# Designing a minibinder against a DUF6306 domain-containing protein

The target is a DUF6306 domain-containing protein from Alphaproteobacteria.

Target sequence: MSKGAFSVTPSDDRTNHSEPGLSAQNELIDDLNILLEAERAGTRVAISSAKDTASADLKKFLASLKHDEAHWCDMLTRNIEKVNGTPSLRCGDFYDKAMAIDDILERLDFLNRGQAWVVRKLDDLIARVENTELRSDLQLMHDNHRASIAETTRILQAAK

Starting binder: DDAAFERVKARLRELIDALDDAKTPEEYEYLFAELLMVFSRYWYENGYGKYGHDSPELQELWALVDEFLDRMDERERR

Folding the sequences together gives this model.
Amino acid sequence: MSKGAFSVTPSDDRTNHSEPGLSAQNELIDDLNILLEAERAGTRVAISSAKDTASADLKKFLASLKHDEAHWCDMLTRNIEKVNGTPSLRCGDFYDKAMAIDDILERLDFLNRGQAWVVRKLDDLIARVENTELRSDLQLMHDNHRASIAETTRILQAAK
Amino acid sequence: DDAAFERVKARLRELIDALDDAKTPEEYEYLFAELLMVFSRYWYENGYGKYGHDSPELQELWALVDEFLDRMDERERR
């Protein structure tokens, strides 16, 4: 199990958690920003990886993936702003790690593990979010990521 | 809206041009984050669905994102 392969929780957690209501909102903002940074990196990985393959089918899948990832970036940004947070402008280190993998199928496997991490983060966040509109948005993101994981898995299986 | 499309297109070109003044990988990443936020915001505000990305306007905007990343890669090689 490569759950730690991501190291995607390096976000700056300098927020003071001693005040219950303010601490919970700051924790929410931090969690949304961690997801935003991951989705931005995933968007860049999808765009760059489409250039690294001659497979028309894989290019088409990656084009669909970049569209989805960009949509989730906007959803996260808007929800961060709604709770008076500042959306992160960082990409995180996922992009550099993914692109260091030269083999496109191995890179897709790494990306798939990253998407699994996002699903687990979303499961945890959805369980704690009380705002109905945000929870619904996060659920749609969660479901989309599970569908993408399944499709990536099928691609990897077919290549073996 | 045609005016919104021209504004977003102009903004994306400004961000592409700003790469000329960026000096570090962190600055390139900040510009990319801004470019993607501007593009995603336009997508959302103009009612494009999660599917149906065949719009010539959206294809043109994605071409600008691709241009940005190509120039960013060139700058990092220097």
């Amino acid at each position: 199990m490569s759950k730690g392969a991501f190291s995607v929780t390096p976000s700056d957690d300098r927020t003071n958690h001693s005040e219950p209501g303010l601490s919970a909102q700051n924790e929410l903002i931090d969690d949304l920003n961690i997801l935003l940074e991951a989705e931005r990196a995933g968007t860049r990985v999808a765009i760059s990886s489409a250039k690294d393959t001659a497979s028309a089918d894989l290019k088409k899948f990656l084009a669909s993936l970049k569209h989805d990832e960009a949509h989730w970036c906007d959803m996260l940004t808007r929800n961060i702003e709604k709770v008076n947070g500042t959306p992160s402008l960082r990409c995180g280190d996922f992009y550099d790690k993914a692109m260091a993998i030269d083999d496109i199928l191995e890179r897709l496997d790494f990306l798939n593990r990253g998407q699994a991490w996002v699903v687990r983060k979303l499961d945890d966040l959805i369980a704690r979010v009380e705002n109905t509109e945000l929870r619904s948005d996060l659920q749609l993101m969660h479901d989309n990521h599970r569908a993408s994981i399944a499709e990536t898995t099928r691609i990897l299986q077919a290549a073996k | 809206d045609d005016a919104a499309f021209e504004r977003v297109k102009a903004r994306l070109r400004e961000l592409i041009d700003a790469l000329d003044d960026a000096k570090t990988p962190e600055e390139y990443e900040y510009l990319f984050a801004e470019l993607l936020m501007v593009f995603s915001r336009y997508w959302y505000e103009n009612g494009y669905g999660k599917y149906g990305h065949d719009s010539p306007e959206l294809q043109e905007l994605w071409a600008l994102v691709d241009e940005f990343l190509d120039r960013m890669d060139e700058r990092e090689r220097r």

All structures and outcomes here are computed predictions, with no experiments behind them.

## 1. What does Lys50Leu do in the binder's loop?

It ranks about level with the starting design, which remains the baseline, the best design so far. Lysine only grazes the target's Asp68 and Trp72. Leucine settles against both and His71, while its backbone hydrogen-bonds to target His67. The closer fit brings no clear gain.

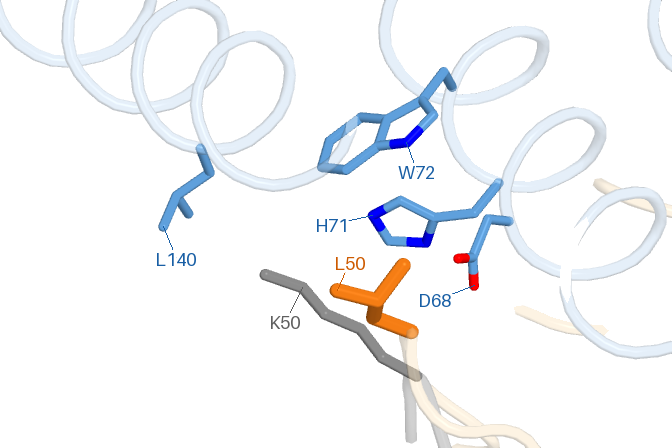
Lys50Leu near target Asp68, His71 and Trp72, with the old side chain gray, the new one orange and target residues blue. Each close-up shows one of several predicted models, with close polar atoms joined by dashes; the text counts only contacts that most of the models share.

## 2. How does Tyr44Arg + Lys50Leu fare?

The pair ranks higher and becomes the baseline. On binder helix 2, Tyr44 lies against the target's His71, Asp74 and Arg78. Arginine gives up His71 but forms a salt bridge with Asp74, while binder Arg41 loses its bridges. Since Leu50 alone is neutral, the gain probably comes from arginine, despite the like charge of target Arg78 nearby.

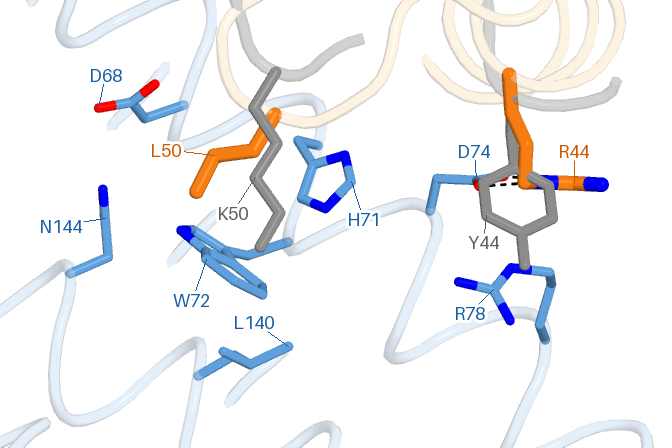
Tyr44Arg + Lys50Leu with target Asp68, His71, Trp72, Asp74 and Arg78.

## 3. What follows from Arg44Met?

The modelled interaction gets weaker. Methionine reaches the target's His71 and Asp74 but loses the salt bridge and the contact with Arg78. A long nonpolar side chain seems a poorer match for this charged patch.

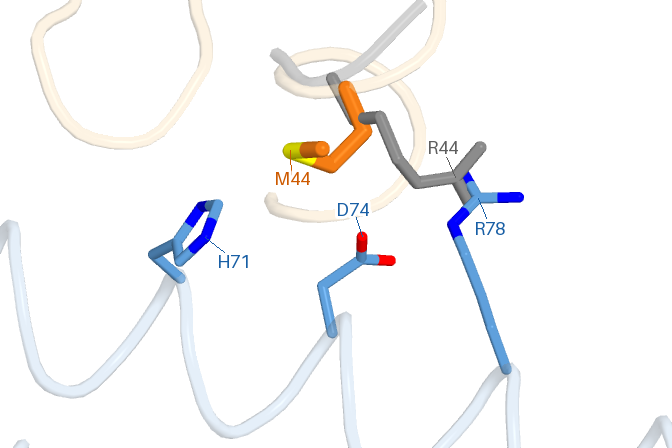
Arg44Met beside target His71, Asp74 and Arg78.

## 4. Where does Trp62Ala + Met72Tyr rank?

It ranks far lower. On binder helix 3, Trp62 covers the target's Lys66 and Ala70, whereas alanine hardly reaches the surface. Tyr72 keeps methionine's contact with target Arg44. Losing the large ring is the likelier cause, though this round cannot separate the substitutions.

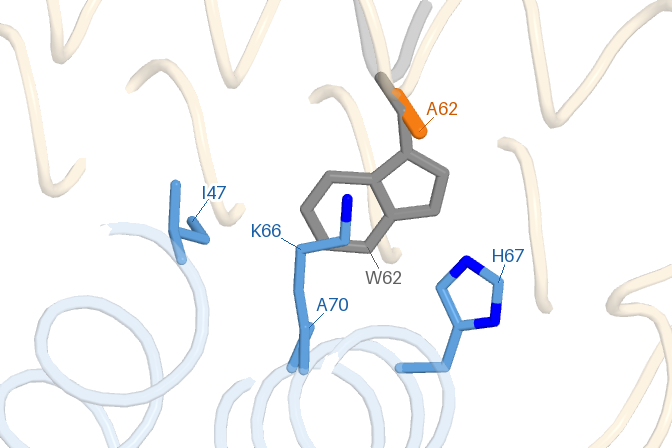
Trp62Ala with target Ile47, Lys66, His67 and Ala70.

## 5. How does the calculation treat Arg44Gln + Leu50Asn?

The pair is disfavored. Gln44 hydrogen-bonds to target His71 but cannot form a salt bridge with Asp74. In the binder's loop, Asn50 has no lasting hold on the target, where leucine meets His67, Asp68 and His71. Either loss could contribute.

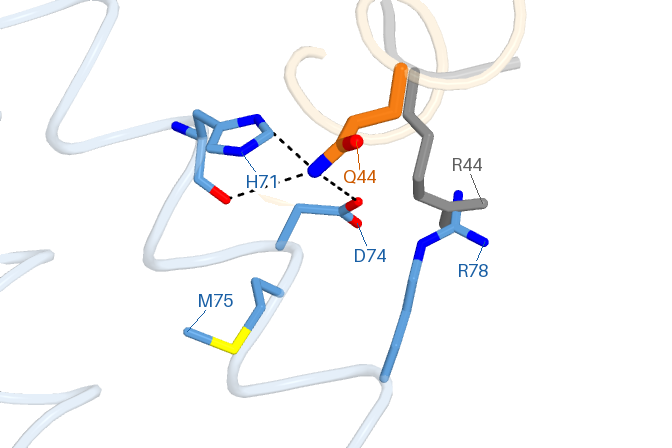
Arg44Gln near target His71, Asp74 and Arg78.

## 6. What happens with Phe32Leu + Arg44Lys?

This variant is far inferior by the score. In the baseline, Phe32 on binder helix 2 rests against the target's Arg40 and Arg44. Lysine preserves the charge at binder position 44, but the complex cannot be placed reliably, so there are no new contacts to interpret.

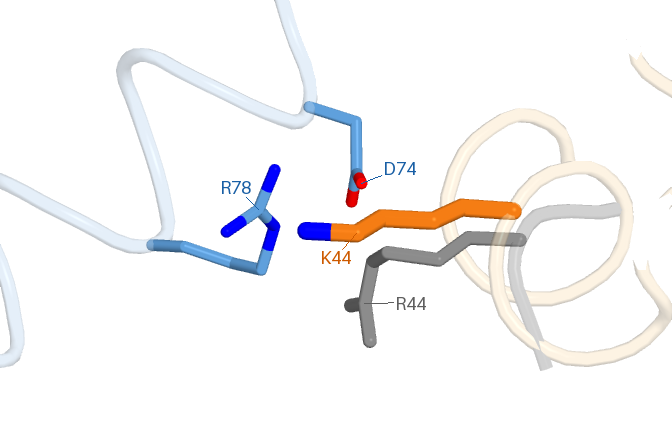
Arg44Lys, overlaid on the earlier design's pose, with target Asp74 and Arg78.

## 7. What does Phe32Leu do alone?

It is predicted to be severely damaging. Leucine only skims the target's Arg40 and Arg44. An aromatic face can lie against arginine side chains and attract their positive charge, which a smaller aliphatic group does poorly. This substitution alone could account for the previous round's drop.

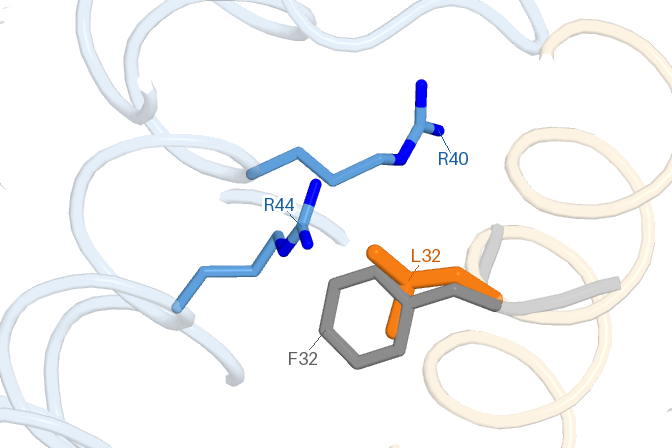
Phe32Leu beside target Arg40 and Arg44.

## 8. How does Phe32Leu + Arg44Leu compare?

It falls far below the baseline. Leu32 touches target Arg44 but misses Arg40, and Leu44 meets target His71 and Asp74 without a salt bridge. Binder Arg41 and Glu45 form bridges to target Glu81 and Arg78, respectively, but apparently cannot make up for the missing ring.

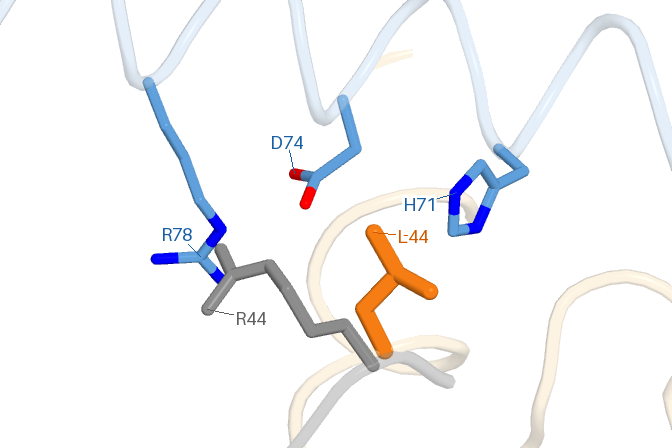
Arg44Leu with target His71, Asp74 and Arg78.

## 9. What comes of Ala33Ser + Arg44Asn?

The pair is predicted to be tolerated, leaving the baseline unchanged. On binder helix 2, Ser33 keeps alanine's contacts with target Arg40 and Leu89 and adds a hydrogen bond to the Leu89 backbone. Asn44 stays against target Asp74 and hydrogen-bonds to Arg78. These bonds may offset the lost salt bridge, which is evidently dispensable in this combination.

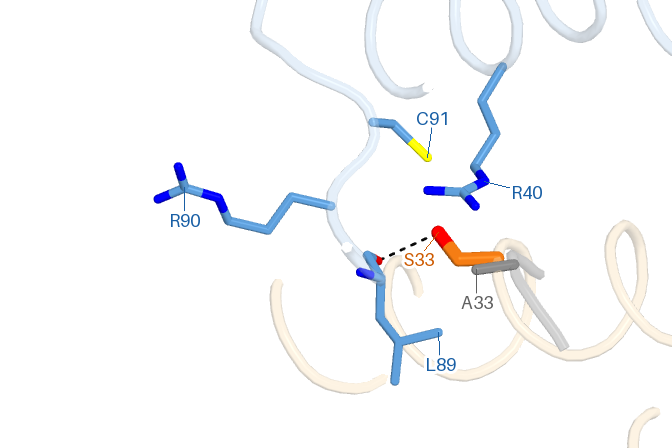
Ala33Ser with target Arg40, Leu89, Arg90 and Cys91.

## 10. What is the effect of Leu50Phe + Glu76Gln?

The ranking hardly moves, and neither substitution is kept. Phe50 extends the binder loop's reach to target Trp72 and Asn144. On binder helix 3, Gln76 trades a salt bridge with target Arg44 for a hydrogen bond. The effects may cancel, or both may be small.

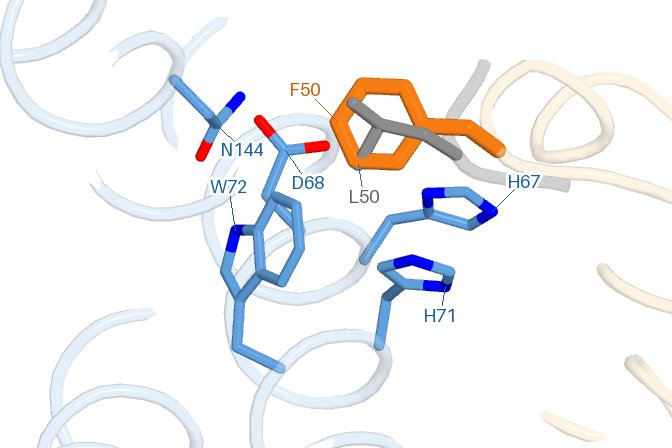
Leu50Phe among target His67, Asp68, His71, Trp72 and Asn144.

## 11. How does Ser40Asp + Arg44Met turn out?

The calculation strongly disfavors it, and gives no trustworthy placement of the binder. In the baseline, Ser40 on binder helix 2 sits against target Asp74, so aspartate would bring negative charges together just as the binder's Arg44 is removed. That could explain a larger drop than with Arg44Met alone.

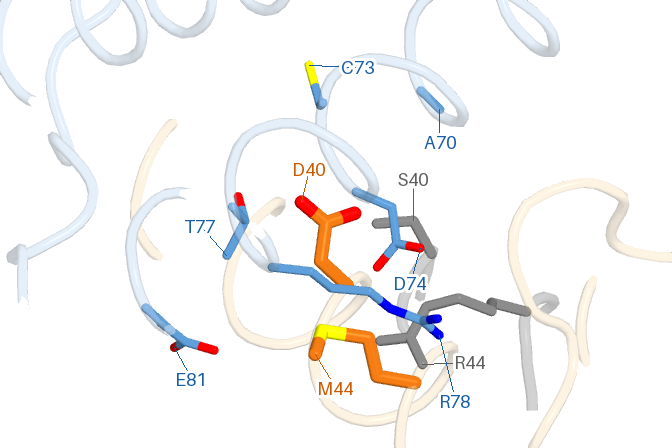
Ser40Asp + Arg44Met with target Ala70, Cys73, Asp74, Thr77 and Arg78.

## 12. What does Phe32Gly + Asp66Glu change?

The modelled interaction gets much weaker. On binder helix 3, the longer Glu66 reaches target Ile47 and forms a salt bridge with Lys66. Gly32, however, leaves the target's Arg40 and Arg44 uncovered and may destabilize its own helix. As with Phe32Leu, the lost ring probably dominates.

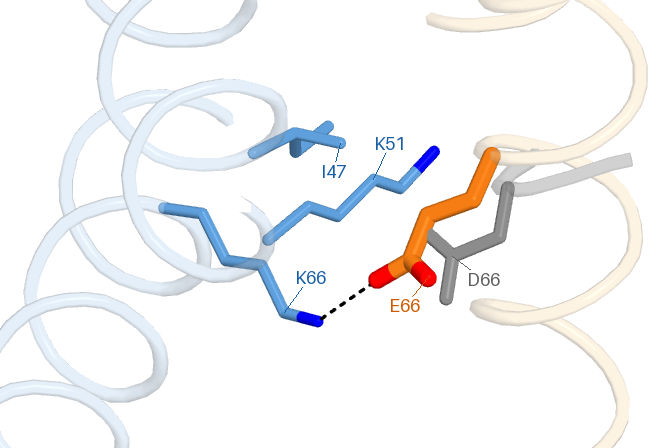
Asp66Glu near target Ile47, Lys51 and Lys66.

## 13. Where does Leu36His + Asp66Asn land?

It ranks lower. On binder helix 2, His36 retains leucine's contact with target Thr43 and adds Cys73. Asn66, like aspartate, only brushes target Ile47 and Lys51. Burying a polar ring or removing a charge near lysine might be costly, but the contacts give no clear explanation.

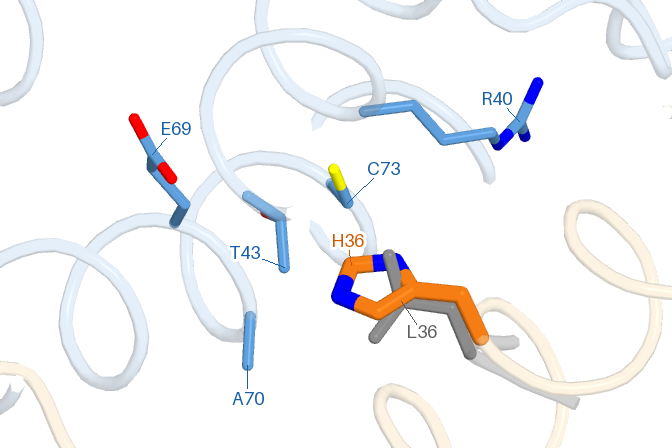
Leu36His with target Arg40, Thr43, Ala70 and Cys73.

## 14. How is Met37Gln + Gly52Ala judged?

It is superior by the score and becomes the baseline. Gln37 on binder helix 2 lies loosely by target Thr77 and Glu81, and Ala52 in the loop, like glycine, scarcely meets target His67. Nearby, binder Gly49 gains a backbone hydrogen bond to His67, and binder His53 reaches target Ser64. Alanine may steady the loop and glutamine may suit its polar surroundings, but neither is tested alone.

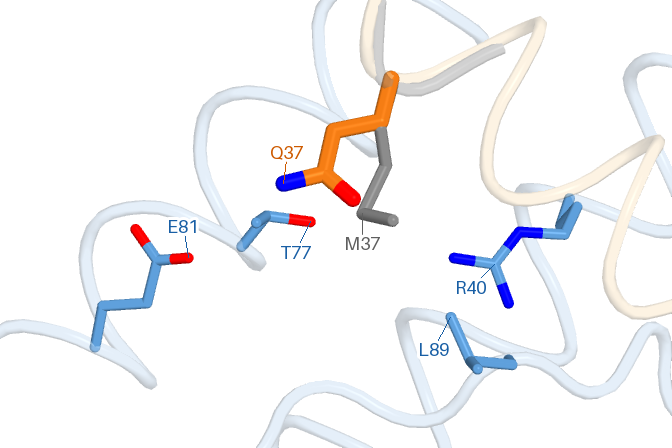
Met37Gln near target Arg40, Thr77, Glu81 and Leu89.

## 15. What results from Glu29Asp + Arg44Leu?

The pair is predicted to be damaging. On binder helix 2, Asp29 keeps contact with target Cys91 and adds a salt bridge to target Arg44. Leu44 still touches target Asp74 and Arg78 but offers them no polar partner, and binder Trp43 loses contact with target Ala70 and His71. The result echoes Arg44Met, though Asp29 may share responsibility.

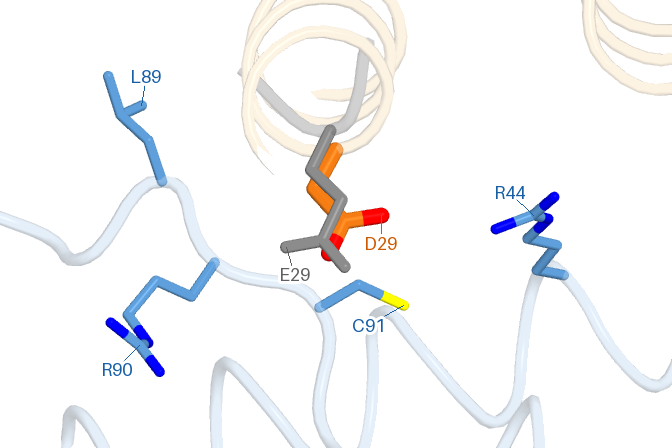
Glu29Asp with target Arg44, Leu89, Arg90 and Cys91.

## 16. What does Trp43Met do?

It is predicted to be advantageous and is carried into the baseline. Tryptophan on binder helix 2 presses against target His67, Ala70 and His71, while methionine only lightly meets His67 and Ala70. Binder Ser40 now reaches Ala70, and binder Leu36 shifts its contact from Ala70 to target Arg40. The slimmer, flexible side chain may let the helix seat better.

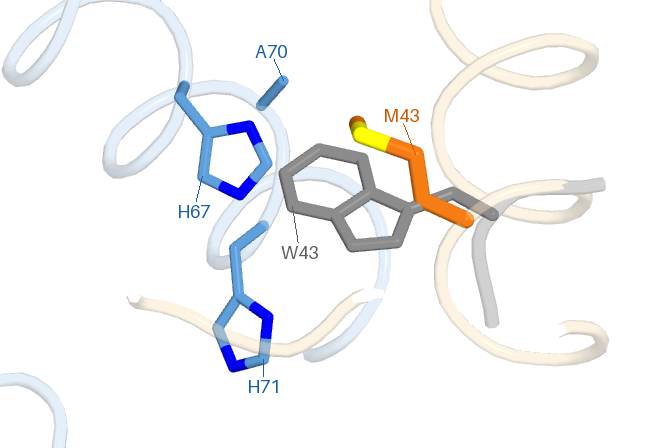
Trp43Met beside target His67, Ala70 and His71.

## 17. How does Leu58Met + Met72Leu perform?

The modelled interaction is essentially unchanged, so the baseline stands. On binder helix 3, Met58 moves closer to target His67, and Leu72 preserves the contact with target Arg44. Binder Gln37 loses the hydrogen bonds to target Asp74 and Thr77 that it makes in the current baseline, suggesting they are not decisive.

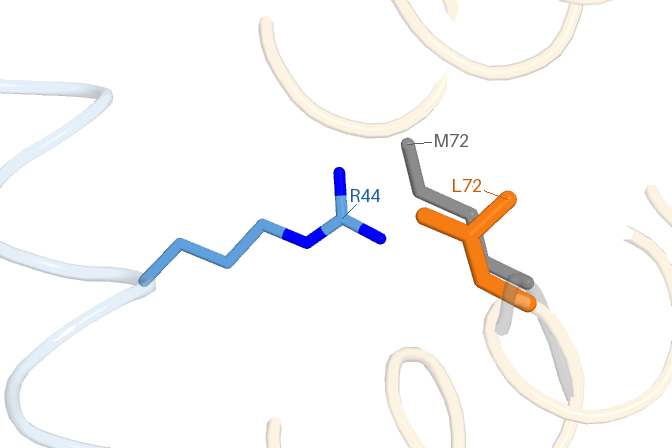
Met72Leu next to target Arg44.

## 18. What is the outcome of His53Ala?

It ranks about the same and is not adopted. Alanine in the binder's loop gives up histidine's contacts with target Ser64 and His67, while binder Tyr48 gains a backbone hydrogen bond to His67. The histidine side chain appears to contribute little, or the loop compensates.

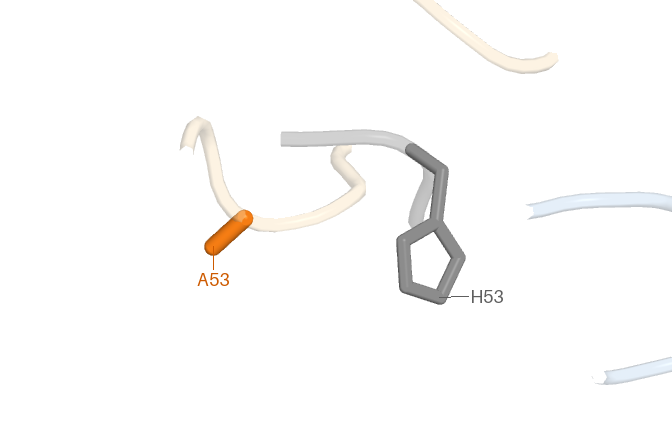
His53Ala, with the old binder overlaid on the new pose and no target residue near enough to draw.

## Which design ranks highest?

The design from round 16 does, carrying Met37Gln + Trp43Met + Tyr44Arg + Lys50Leu + Gly52Ala. It ranks far above the start, and its interface is predicted with confidence.

Final binder: DDAAFERVKARLRELIDALDDAKTPEEYEYLFAELLQVFSRYMRENGYGLYAHDSPELQELWALVDEFLDRMDERERR

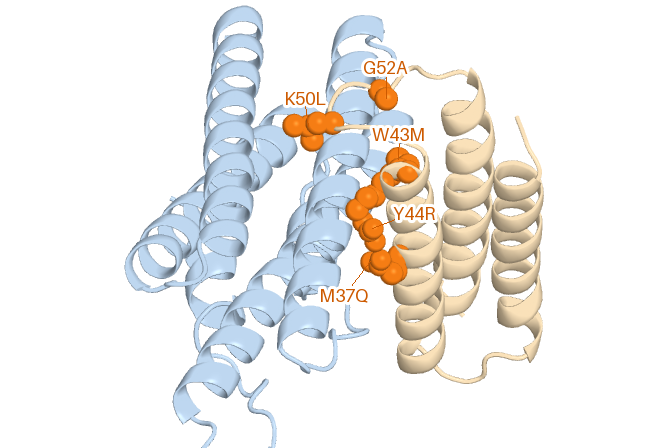
The final complex, with the target pale blue, the binder pale orange and side chains that differ from the start as orange spheres.

## What does this target want from a binder?

The predictions most clearly favor an aromatic ring at binder position 32, against the target's Arg40 and Arg44. They also support keeping binder Trp62 over target Lys66 and Ala70, and binder Leu36 by target Thr43, although both are changed only in pairs.

At binder position 44, facing target Asp74 and Arg78, arginine is favored, with asparagine tolerated alongside Ser33. Methionine outranks tryptophan at position 43, and Gln37 and Ala52 are favored together. Leucine or phenylalanine fits at position 50, while position 53 is permissive. In the final model, binder Asp66 and Asp70 pair with target Lys51, and binder Asp73 and Glu76 with target Arg44, though their individual value is unresolved.

The predictions argue against shrinking binder Phe32 or Trp62, placing a nonpolar side chain at binder position 44 and, more tentatively, putting an acid at binder position 40 beside the target's Asp74.